Student: The target is the Antitoxin Xre/MbcA/ParS-like toxin-binding domain-containing protein from Flavobacteriaceae, and the binder is a nanobody.
Target sequence: MQDLKKELIDLKKYGESVFEDKTNFEKWLKTKSKALGGITPESLLNSARGIQKVMDALGRIEHGILA
Starting nanobody: QVQLQESGGGLVQAGGSLRLSCAASGSILGSLLTGWYRQAPGKQRELLASIILFNATDYADSVKDRFTISRDNAKNTVYLQINSLKPEDTAVYYCNSLTEEENDDLEDYWGQGTQVTVSS

Modelled complex:
């Protein structure tokens, strides 16, 4: 089992920065995303690969590509 | 500031079950990750199960069909149900929470541990 603490810390900091609001970021994490195939971003956070997919989705939002 | 206290350990026969509790003095709803670890004498501490943010859970392969992590938000408590126990599960079990402080820093909190001893 991977210890994902560092990856999750990085994700939280980046996601809150992208949304500029902790509440809006948390709402996004709980909401099914078409860009992720109709699943919630939160459901991907139990693996390094899943965290990277969520990081990539945040990058698209930051650069103006809606997820 | 979060203080964590584990309970529910003890001596149990092989094949038995226990429910471990991790009571928190502060809210764990803001926790990024809450997890259960164990450490047997002479071994490294190992991560067994975690709750990530709101609902995502993960388990070590060695325990994934026997252990279940859960959280009761009203009681501010995280549980580990440990079933079909084997002597090799004998260890001190610790809960851990990565939690945001009032100044937005993430802090890593540990309980004191609860002993689980499984007799053959």
């Amino acid at each position: 089992m991977q210890d994902l603490k560092k990856e999750l810390i990085d994700l939280k900091k980046y996601g809150e920065s992208v949304f500029e609001d902790k509440t809006n970021f948390e709402k996004w994490l709980k909401t099914k995303s078409k860009a992720l195939g109709g699943i919630t971003p939160e459901s991907l956070l139990n693996s390094a690969r899943g965290i990277q997919k969520v990081m990539d989705a945040l990058g698209r939002i930051e650069h103006g590509i809606l997820a | 500031q979060v203080q964590l206290q584990e309970s529910g350990g003890g001596l149990v026969q092989a094949g038995g079950s226990l429910r471990l509790s991790c009571a928190a003095s502060g809210s764990i709803l803001g926790s990024l990750l809450t997890g259960w670890y164990r450490q047997a004498p002479g071994k490294q501490r190992e991560l067994l199960a975690s709750i990530i943010l709101f609902n995502a859970t993960d388990y070590a392969d060695s325990v994934k069909d026997r252990f279940t992590i859960s959280r009761d938000n009203a009681k501010n408590t995280v549980y580990l149900q440990i079933n079909s126990l084997k002597p090799e599960d004998t260890a001190v079990y610790y809960c851990n929470s990565l939690t945001e402080e009032e100044n937005d820093d993430l802090e890593d909190y540990w309980g004191q541990g609860t002993q689980v001893t499984v007799s053959s």
The structures and outcomes we discuss are all computed by a model, and no experiment has confirmed any of them. The starting design is our first reference. Step one makes four swaps: phenylalanine in place of Leu32, glutamine in place of Phe54, methionine in place of Asp58 and tryptophan in place of Leu98. Could they weaken the interaction with the target?

Tutor: Yes, together they likely weaken it, so the reference stays. In the reference, Leu32 in CDR1 rests against the target's Leu8, Ile9 and Lys12, and Leu98 in CDR3 against its Lys5 and Ile9. In CDR2, Phe54 covers the target's Glu26, Lys30 and Glu42, and Asp58 touches its Met1 and Asn46. The model finds no dependable placement for the variant, so its new contacts can't be read. Glutamine's polarity may suit Phe54's place poorly, but four swaps came at once and none can be singled out.

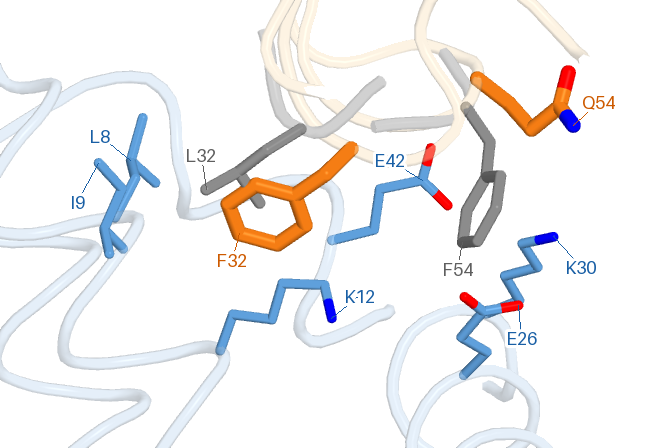
Close-up of phenylalanine in place of Leu32 and glutamine in place of Phe54, with the old side chains gray, the new ones orange and the target's residues, including Leu8, Ile9, Lys12 and Glu42, blue. The close-ups each come from a single predicted structure, whose polar contacts are dashed; a bond that most other predictions lack is treated as absent in the text.

Student: Step two returns to two of those positions: arginine in place of Leu32 and serine in place of Phe54. In the computational model, do they tighten or loosen the complex?

Tutor: They loosen it, and the reference is unchanged. Both swaps give up greasy side chains, one beside the target's Leu8 and Ile9, the other over its helix residues Glu26 and Lys30. Arginine also brings a positive charge towards the target's Lys12, which may repel it. The binding pose is again unreliable, so the two effects can't be separated.

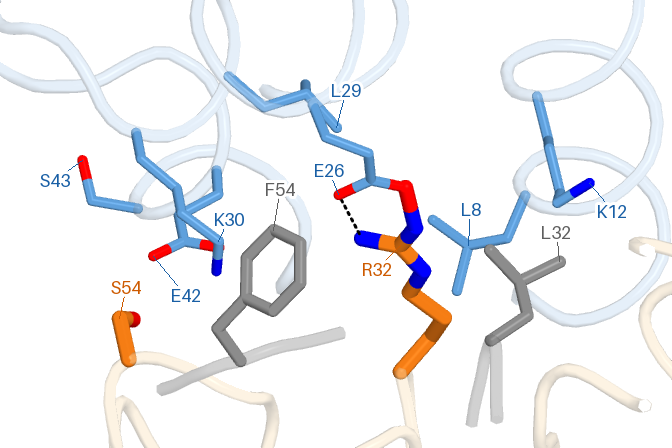
Close-up of arginine in place of Leu32 and serine in place of Phe54, with the target's Leu8, Lys12, Glu26, Leu29, Lys30, Glu42 and Ser43.

Student: Step three is a single swap, leucine in place of Asp58 in CDR2. Is this variant predicted to be the better binder?

Tutor: No, it is predicted to be comparable, so the reference keeps Asp58. The aspartate touches the target's Met1 and Asn46; the leucine keeps Met1 and reaches Leu4 instead of Asn46. Elsewhere, the binder's Phe54 gains the target's Leu29 while its Leu33 loses Leu8. These gains and losses may roughly cancel. At least the negative charge at 58 seems unnecessary.

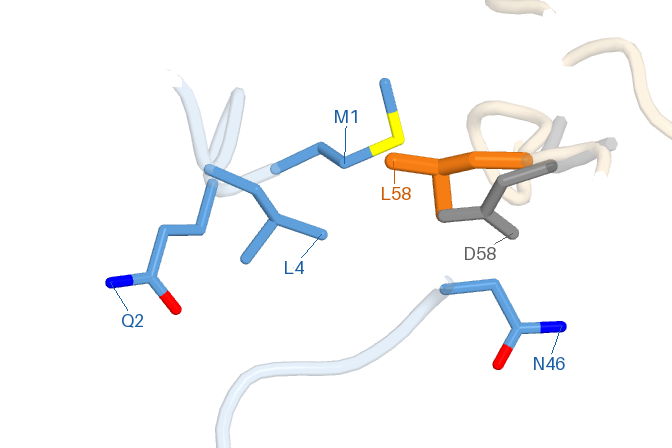
Close-up of leucine in place of Asp58, with the target's Met1, Gln2, Leu4 and Asn46.

Student: Step four swaps glycine in place of Tyr59 at the end of CDR2, and three residues in CDR3: serine in place of Leu98, arginine in place of Glu100 and tyrosine in place of Leu106. Predict the outcome for complex formation.

Tutor: Complex formation is predicted to be strongly disfavoured, and the reference holds. Tyr59 has only a marginal contact with the target's Met1, so the other three losses look weightier. Leu98 and Leu106 both lie against the target's Ile9, and Glu100 forms salt bridges with its Lys12 and Lys22. Arginine at 100 puts positive charge near those lysines, a likely source of repulsion, although the group can't be untangled.

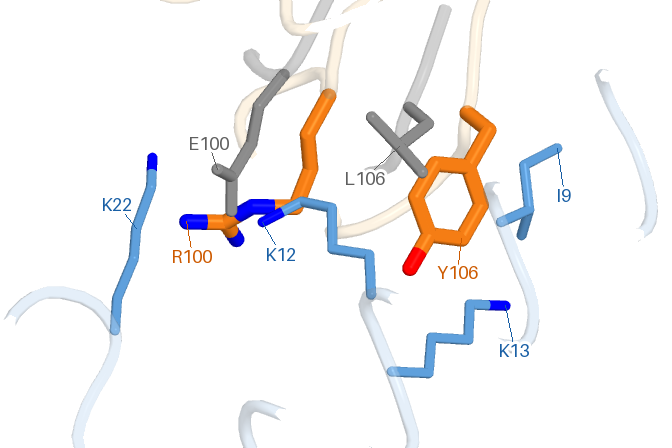
Close-up of tyrosine in place of Leu106 and arginine in place of Glu100, laid onto the earlier design's pose, with the target's Ile9, Lys12, Lys13 and Lys22.

Student: Step five combines aspartate in place of Leu33 in CDR1, isoleucine in place of Leu53 and alanine in place of Asp58 in CDR2, and glutamate in place of Asp108 in CDR3. Would that tighten or loosen the grip on the target?

Tutor: Loosen it, by the model's reckoning, so nothing is carried forward. Leu33 touches the target's Lys5 and Leu8, Leu53 its Glu42 and Leu45, and Asp108 makes a salt bridge with Lys5. Glutamate keeps the charge at 108, and isoleucine stays greasy at 53. The sharpest change in character is a charged aspartate near the target's Leu8, which may cost most, but no single swap was tested apart.

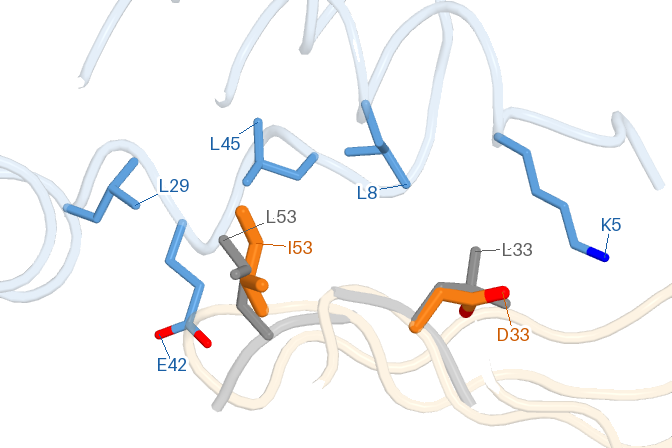
Close-up of isoleucine in place of Leu53 and aspartate in place of Leu33, laid onto the earlier design's pose, with the target's Lys5, Leu8, Leu29, Glu42 and Leu45.

Student: Step six pairs asparagine in place of Asp58 with alanine in place of Asn96, at the start of CDR3. Could this weaken the interaction?

Tutor: Yes, it likely weakens it a great deal, and the reference remains. Asn96 hydrogen-bonds to the target's Lys5, and alanine's side chain cannot. Position 58 already tolerated losing its charge to leucine, so the missing bond at 96 is the likelier problem. That is an inference, since the two swaps came together.

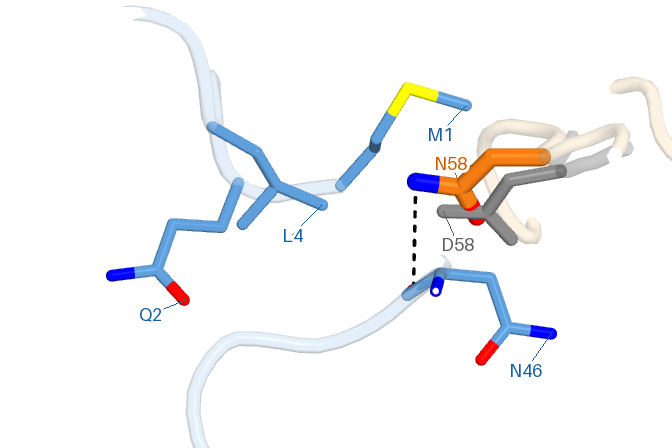
Close-up of asparagine in place of Asp58, with the target's Met1, Gln2, Leu4 and Asn46.

Student: Step seven has phenylalanine in place of Ser50, histidine in place of Phe54 and lysine in place of Ala56, all in CDR2, plus tyrosine in place of Glu100 in CDR3. Do they tighten or loosen the modelled complex?

Tutor: They loosen it severely, so the reference stands. Ser50 only grazes the target's Met1, and Ala56 is small and sits against its Glu42, where a lysine might even have been welcome. The clearer losses are Phe54's broad greasy surface and the negative charge of Glu100 beside the target's Lys12 and Lys22. Which matters more remains open.

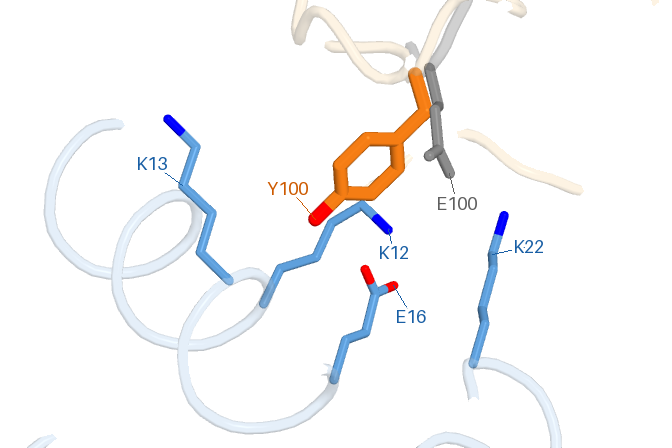
Close-up of tyrosine in place of Glu100, laid onto the earlier design's pose, with the target's Lys12, Lys13, Glu16 and Lys22.

Student: Step eight is arginine in place of Thr57 in CDR2. Is that variant predicted to be the better binder?

Tutor: No, predicted comparable, and the reference keeps its threonine. The backbone of Thr57 hydrogen-bonds to the target's Asn46. With arginine that bond goes, leaving only a slight contact with Asn46. Since the outcome hardly moves, the bond probably contributes little.

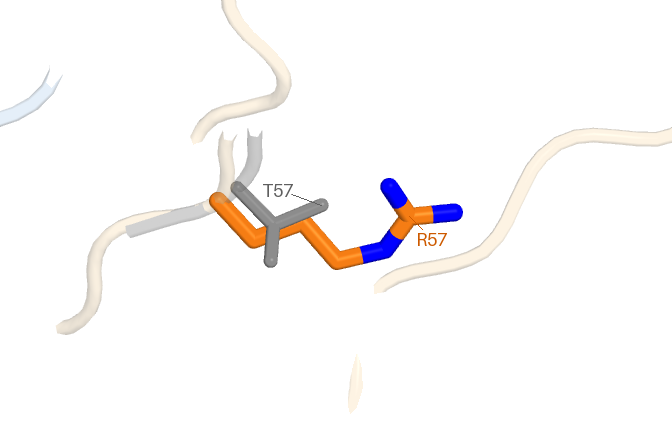
Close-up of arginine in place of Thr57, with no target residue close enough to be drawn.

Student: Step nine changes glycine in place of Leu32, phenylalanine in place of Leu53, histidine in place of Phe54 and glutamine in place of Asn55. What is predicted for complex formation?

Tutor: It is predicted to be heavily disfavoured, with no reliable pose, so the reference is kept. Glycine removes the whole side chain that Leu32 sets against the target's Leu8, Ile9 and Lys12, and histidine is more polar than Phe54. Asn55 bonds to the target's Glu42 through its backbone, which glutamine also has. Lost greasy contact is a reasonable suspect, though not an isolated one.

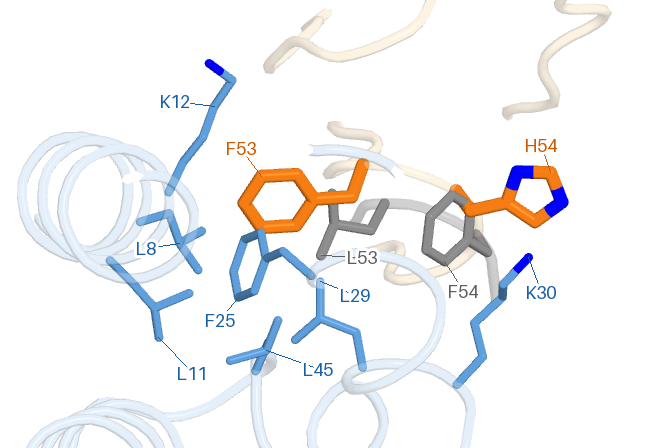
Close-up of phenylalanine in place of Leu53 and histidine in place of Phe54, with the target's Leu8, Leu11, Lys12, Phe25, Leu29, Lys30 and Leu45.

Student: Step ten pairs leucine in place of Ala56 in CDR2 with isoleucine in place of Thr99 in CDR3. Would they tighten or loosen the grip?

Tutor: Tighten it, the model predicts, so both swaps enter the new reference. Ala56 touches only the target's Glu42, while leucine spreads over Glu42, Ser43, Leu45 and Asn46. Position 99 has no steady target contact before or after. The larger greasy side chain at 56 is the likely reason, though isoleucine's share is untested. Thr57's backbone bond to Asn46 disappears here too, again without evident harm.

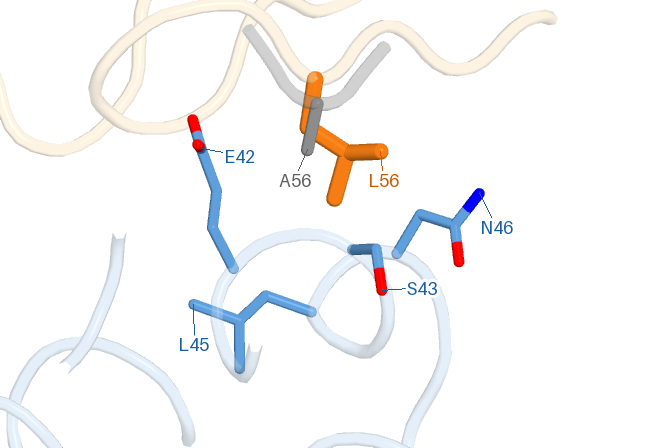
Close-up of leucine in place of Ala56, with the target's Glu42, Ser43, Leu45 and Asn46.

Student: From that new reference, step eleven puts four swaps in CDR2: methionine in place of Ser50, threonine in place of Ile52, asparagine in place of Thr57 and tyrosine in place of Asp58. Could they weaken the interaction?

Tutor: Yes, they likely weaken it badly, so the reference keeps all four residues. Ile52 nestles against the target's Leu8, Leu45 and Asn46, and threonine is smaller and more polar. Ser50 and Thr57 have only slight contacts, with Met1 and Asn46 respectively. The loss at 52 may therefore weigh heavily, but tyrosine at 58 could be to blame as well.

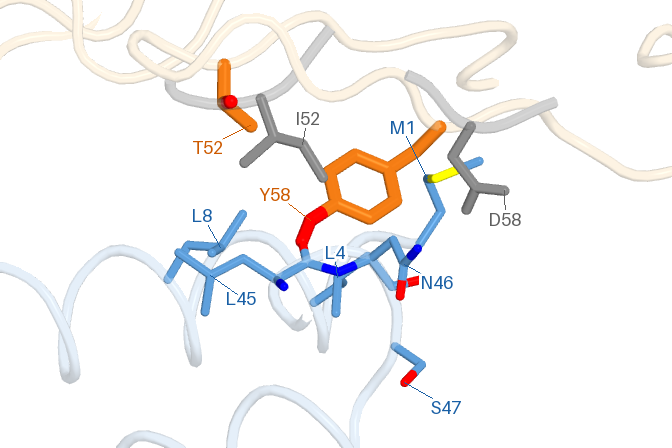
Close-up of tyrosine in place of Asp58 and threonine in place of Ile52, with the target's Met1, Leu4, Leu8, Leu45, Asn46 and Ser47.

Student: Step twelve takes isoleucine in place of Leu32, aspartate in place of Asn55, leucine in place of Asp58 and glycine in place of Asp104 in CDR3. In the model, is the complex tighter or looser?

Tutor: Tighter, so all four swaps join the reference. Isoleucine keeps the contacts with the target's Leu8, Ile9 and Lys12, and Leu58 still meets Met1 and Asn46. Asp55 gains a salt bridge with the target's Lys30, though Glu26 and Glu42 are uncomfortably close in charge. Glycine gives up Asp104's salt bridge with Lys22. Meanwhile Leu53 reaches Leu8 and Lys12, and Phe54 reaches Phe25 but loses Lys30 and its backbone bond to Glu42. The added greasy contact may help, but credit belongs to the group.

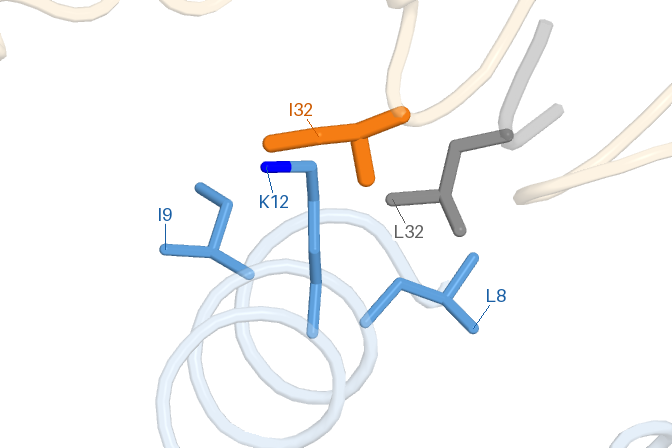
Close-up of isoleucine in place of Leu32, with the target's Leu8, Ile9 and Lys12.

Student: Step thirteen tries phenylalanine in place of Leu56, isoleucine in place of Leu58, histidine in place of Gly104 and asparagine in place of Asp108. Is this predicted to be the better binder?

Tutor: No, predicted far worse, and the reference is untouched. Leu56 lies on the target's Glu42 and Leu45, Leu58 on its Met1 and Asn46, and Gly104 only skims Lys13. Asparagine removes the charge that Asp108 offers to the target's Lys5, a plausible cost, but the other three swaps could share the blame.

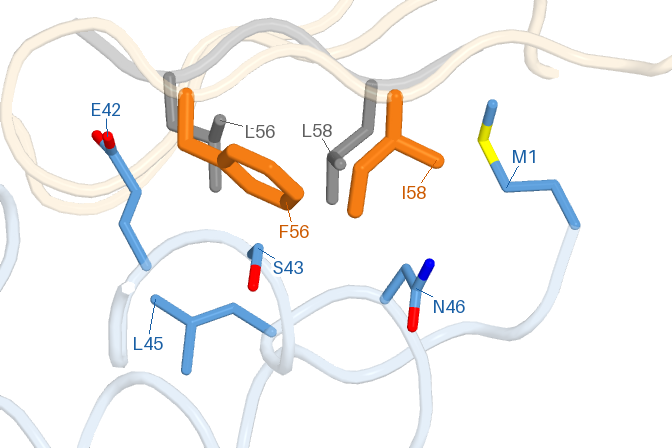
Close-up of phenylalanine in place of Leu56 and isoleucine in place of Leu58, with the target's Met1, Glu42, Ser43, Leu45 and Asn46.

Student: Step fourteen is one small change, valine in place of Ile32. Predict its effect on complex formation.

Tutor: Complex formation is predicted to be strongly disfavoured, so Ile32 stays. Valine still touches the target's Leu8, Ile9 and Lys12, but Leu53 loses Leu8 and Leu98 loses Lys5. Valine is slightly smaller, which may leave this spot less well filled. Even so, the contacts don't fully account for so large a drop.

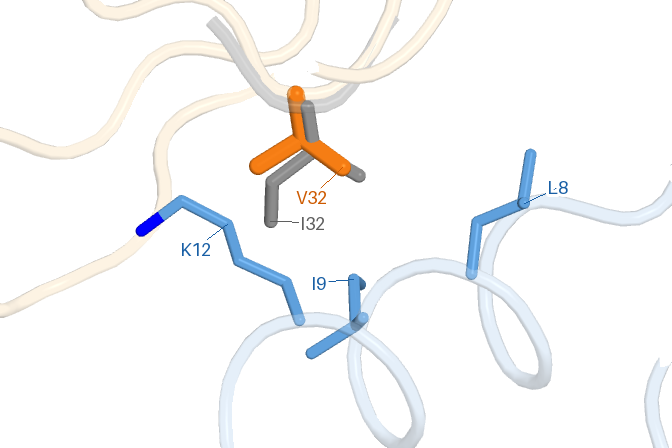
Close-up of valine in place of Ile32, with the target's Leu8, Ile9 and Lys12.

Student: Step fifteen is also single: valine in place of Leu106 in CDR3. Would it tighten or loosen the grip?

Tutor: Tighten it, according to the prediction, and valine enters the reference. Both side chains rest on the target's Ile9. What changes is nearby: Glu100 gains a salt bridge with the target's Lys13, and the backbone of Gly104 hydrogen-bonds to the same lysine. Leu53 loses Leu8. The extra polar pairing with Lys13 probably outweighs that loss.

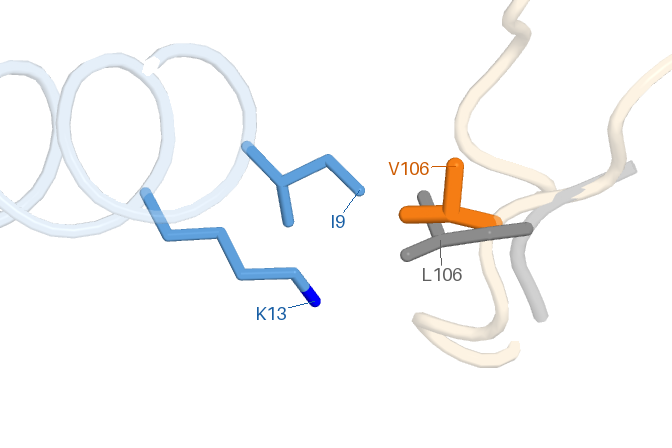
Close-up of valine in place of Leu106, with the target's Ile9 and Lys13.

Student: Step sixteen combines isoleucine in place of Leu33, proline in place of Asp55, methionine in place of Leu98 and tyrosine in place of Asp108. Could it weaken the interaction?

Tutor: Yes, very likely and by a wide margin, so the reference holds. Isoleucine and methionine keep greasy character near the target's Lys5 and Ile9. Proline and tyrosine, by contrast, erase two negative charges, one paired with the target's Lys30 and the other with its Lys5. Those lost salt bridges are the likelier cause, without proof from separate swaps.

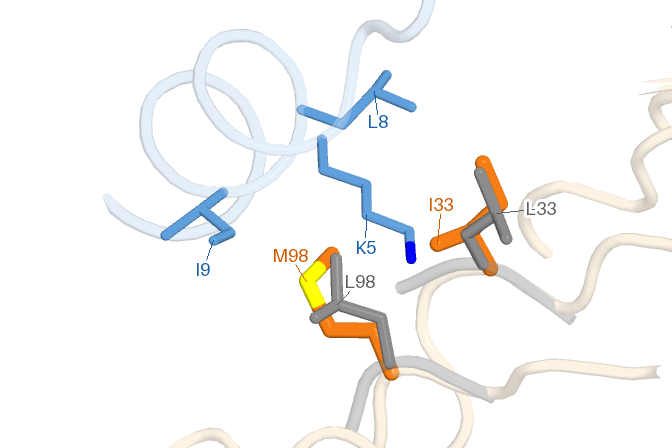
Close-up of isoleucine in place of Leu33 and methionine in place of Leu98, laid onto the earlier design's pose, with the target's Lys5, Leu8 and Ile9.

Student: Step seventeen makes two CDR3 swaps, tyrosine in place of Glu100 and tryptophan in place of Asp108. Does the modelled complex tighten or loosen?

Tutor: It loosens greatly, and both acids remain in the reference. Glu100 pairs with the target's Lys12 and Lys13, despite the nearby like charge of Glu16, and Asp108 pairs with Lys5. The aromatic replacements carry no negative charge to offer those lysines, which probably explains the drop. How the cost divides between them is unknown.

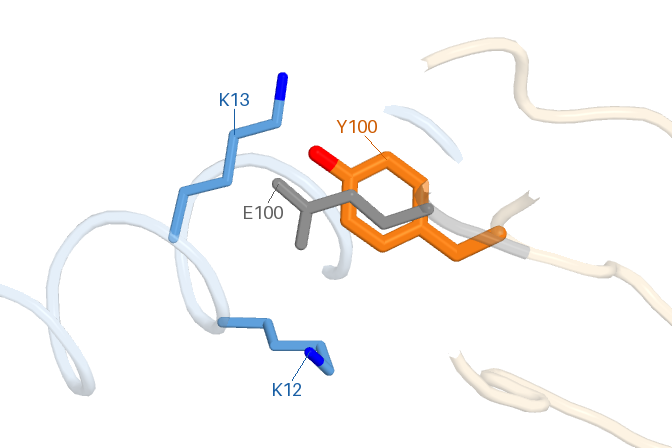
Close-up of tyrosine in place of Glu100, with the target's Lys12 and Lys13.

Student: Step eighteen is phenylalanine in place of Leu58 in CDR2. Is this variant predicted to be the better binder?

Tutor: No, predicted far worse, so Leu58 stays. Phenylalanine touches the target's Met1 and Asn46 as leucine does, and adds Leu45, while the neighbouring framework residue Ala60 loses Met1. The bulkier ring may crowd this edge, but the contacts alone don't explain so large a fall.

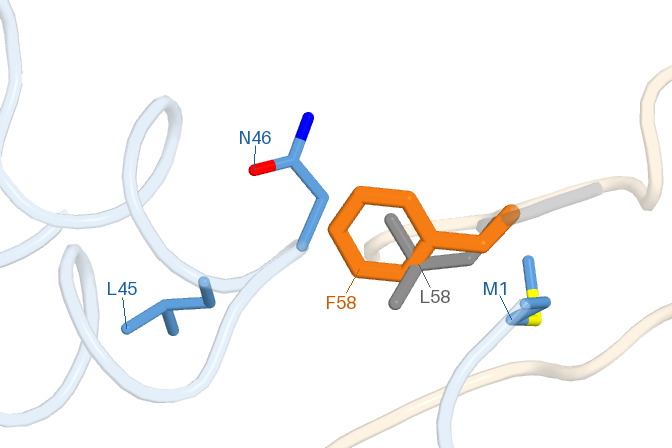
Close-up of phenylalanine in place of Leu58, with the target's Met1, Leu45 and Asn46.

Student: Step nineteen is histidine in place of Tyr59. What is predicted for complex formation?

Tutor: It is predicted to be essentially unaffected, and the reference keeps Tyr59. Both side chains make only a marginal contact with the target's Met1, so there is little here to gain or lose.

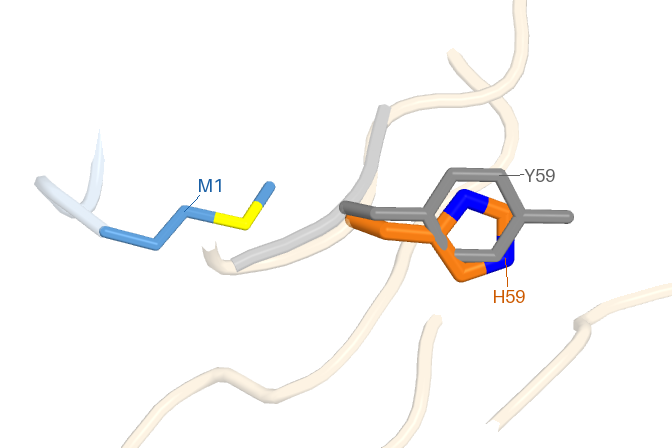
Close-up of histidine in place of Tyr59, with the target's Met1.

Student: Which design finishes as the best, and how does it compare with the start?

Tutor: It is the reference set at step fifteen, predicted to be far better than the starting design. It carries Ile32, Asp55, Leu56, Leu58, Ile99, Gly104 and Val106.
Final nanobody: QVQLQESGGGLVQAGGSLRLSCAASGSILGSILTGWYRQAPGKQRELLASIILFDLTLYADSVKDRFTISRDNAKNTVYLQINSLKPEDTAVYYCNSLIEEENGDVEDYWGQGTQVTVSS

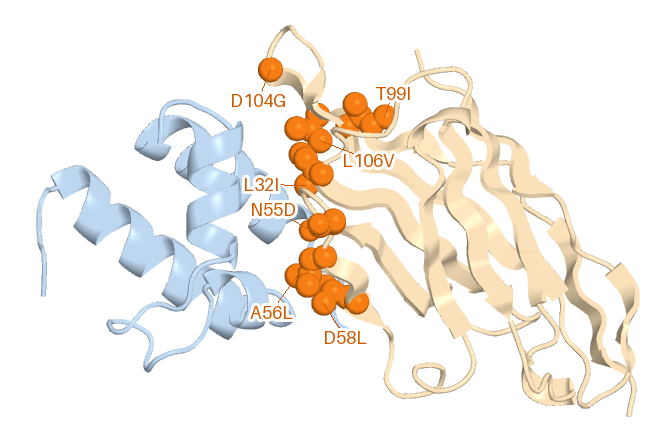
The whole final complex, with the target pale blue, the binder pale orange and the side chains that differ from the start shown as orange spheres.

Student: So what does this target want from a binder?

Tutor: The predictions favor a greasy surface ringed by well-placed negative charge. Binder positions 32, 33, 52, 53, 54, 56, 58, 98 and 106 carry the greasy part, against target residues such as Met1, Leu8, Ile9, Phe25, Leu29 and Leu45. Fit matters as much as greasiness. At 32, isoleucine serves well in the final design and valine alone costs a lot. At 106, valine alone beats leucine. At 58, leucine is accepted, while phenylalanine alone is poor.

The charged part lies in CDR3, where Glu100 faces the target's Lys12 and Lys13, and Asp108 faces Lys5. Every variant that removed either charge fared worse, though always alongside other swaps. Asn96, which hydrogen-bonds to Lys5, also looks worth keeping, with the same doubt. Asp55 can pair with Lys30, but it arrived in a group and sits near the target's Glu26 and Glu42, so its own value is unclear.

Positions 57 and 59 seem forgiving: arginine and histidine, tried there singly, changed little. What the predictions advise against is polar or charged side chains in the greasy patch, positive or aromatic ones at 100, and extra bulk at 58. The evidence is firmest for the single swaps at 32, 58 and 106, and more tentative wherever swaps came together.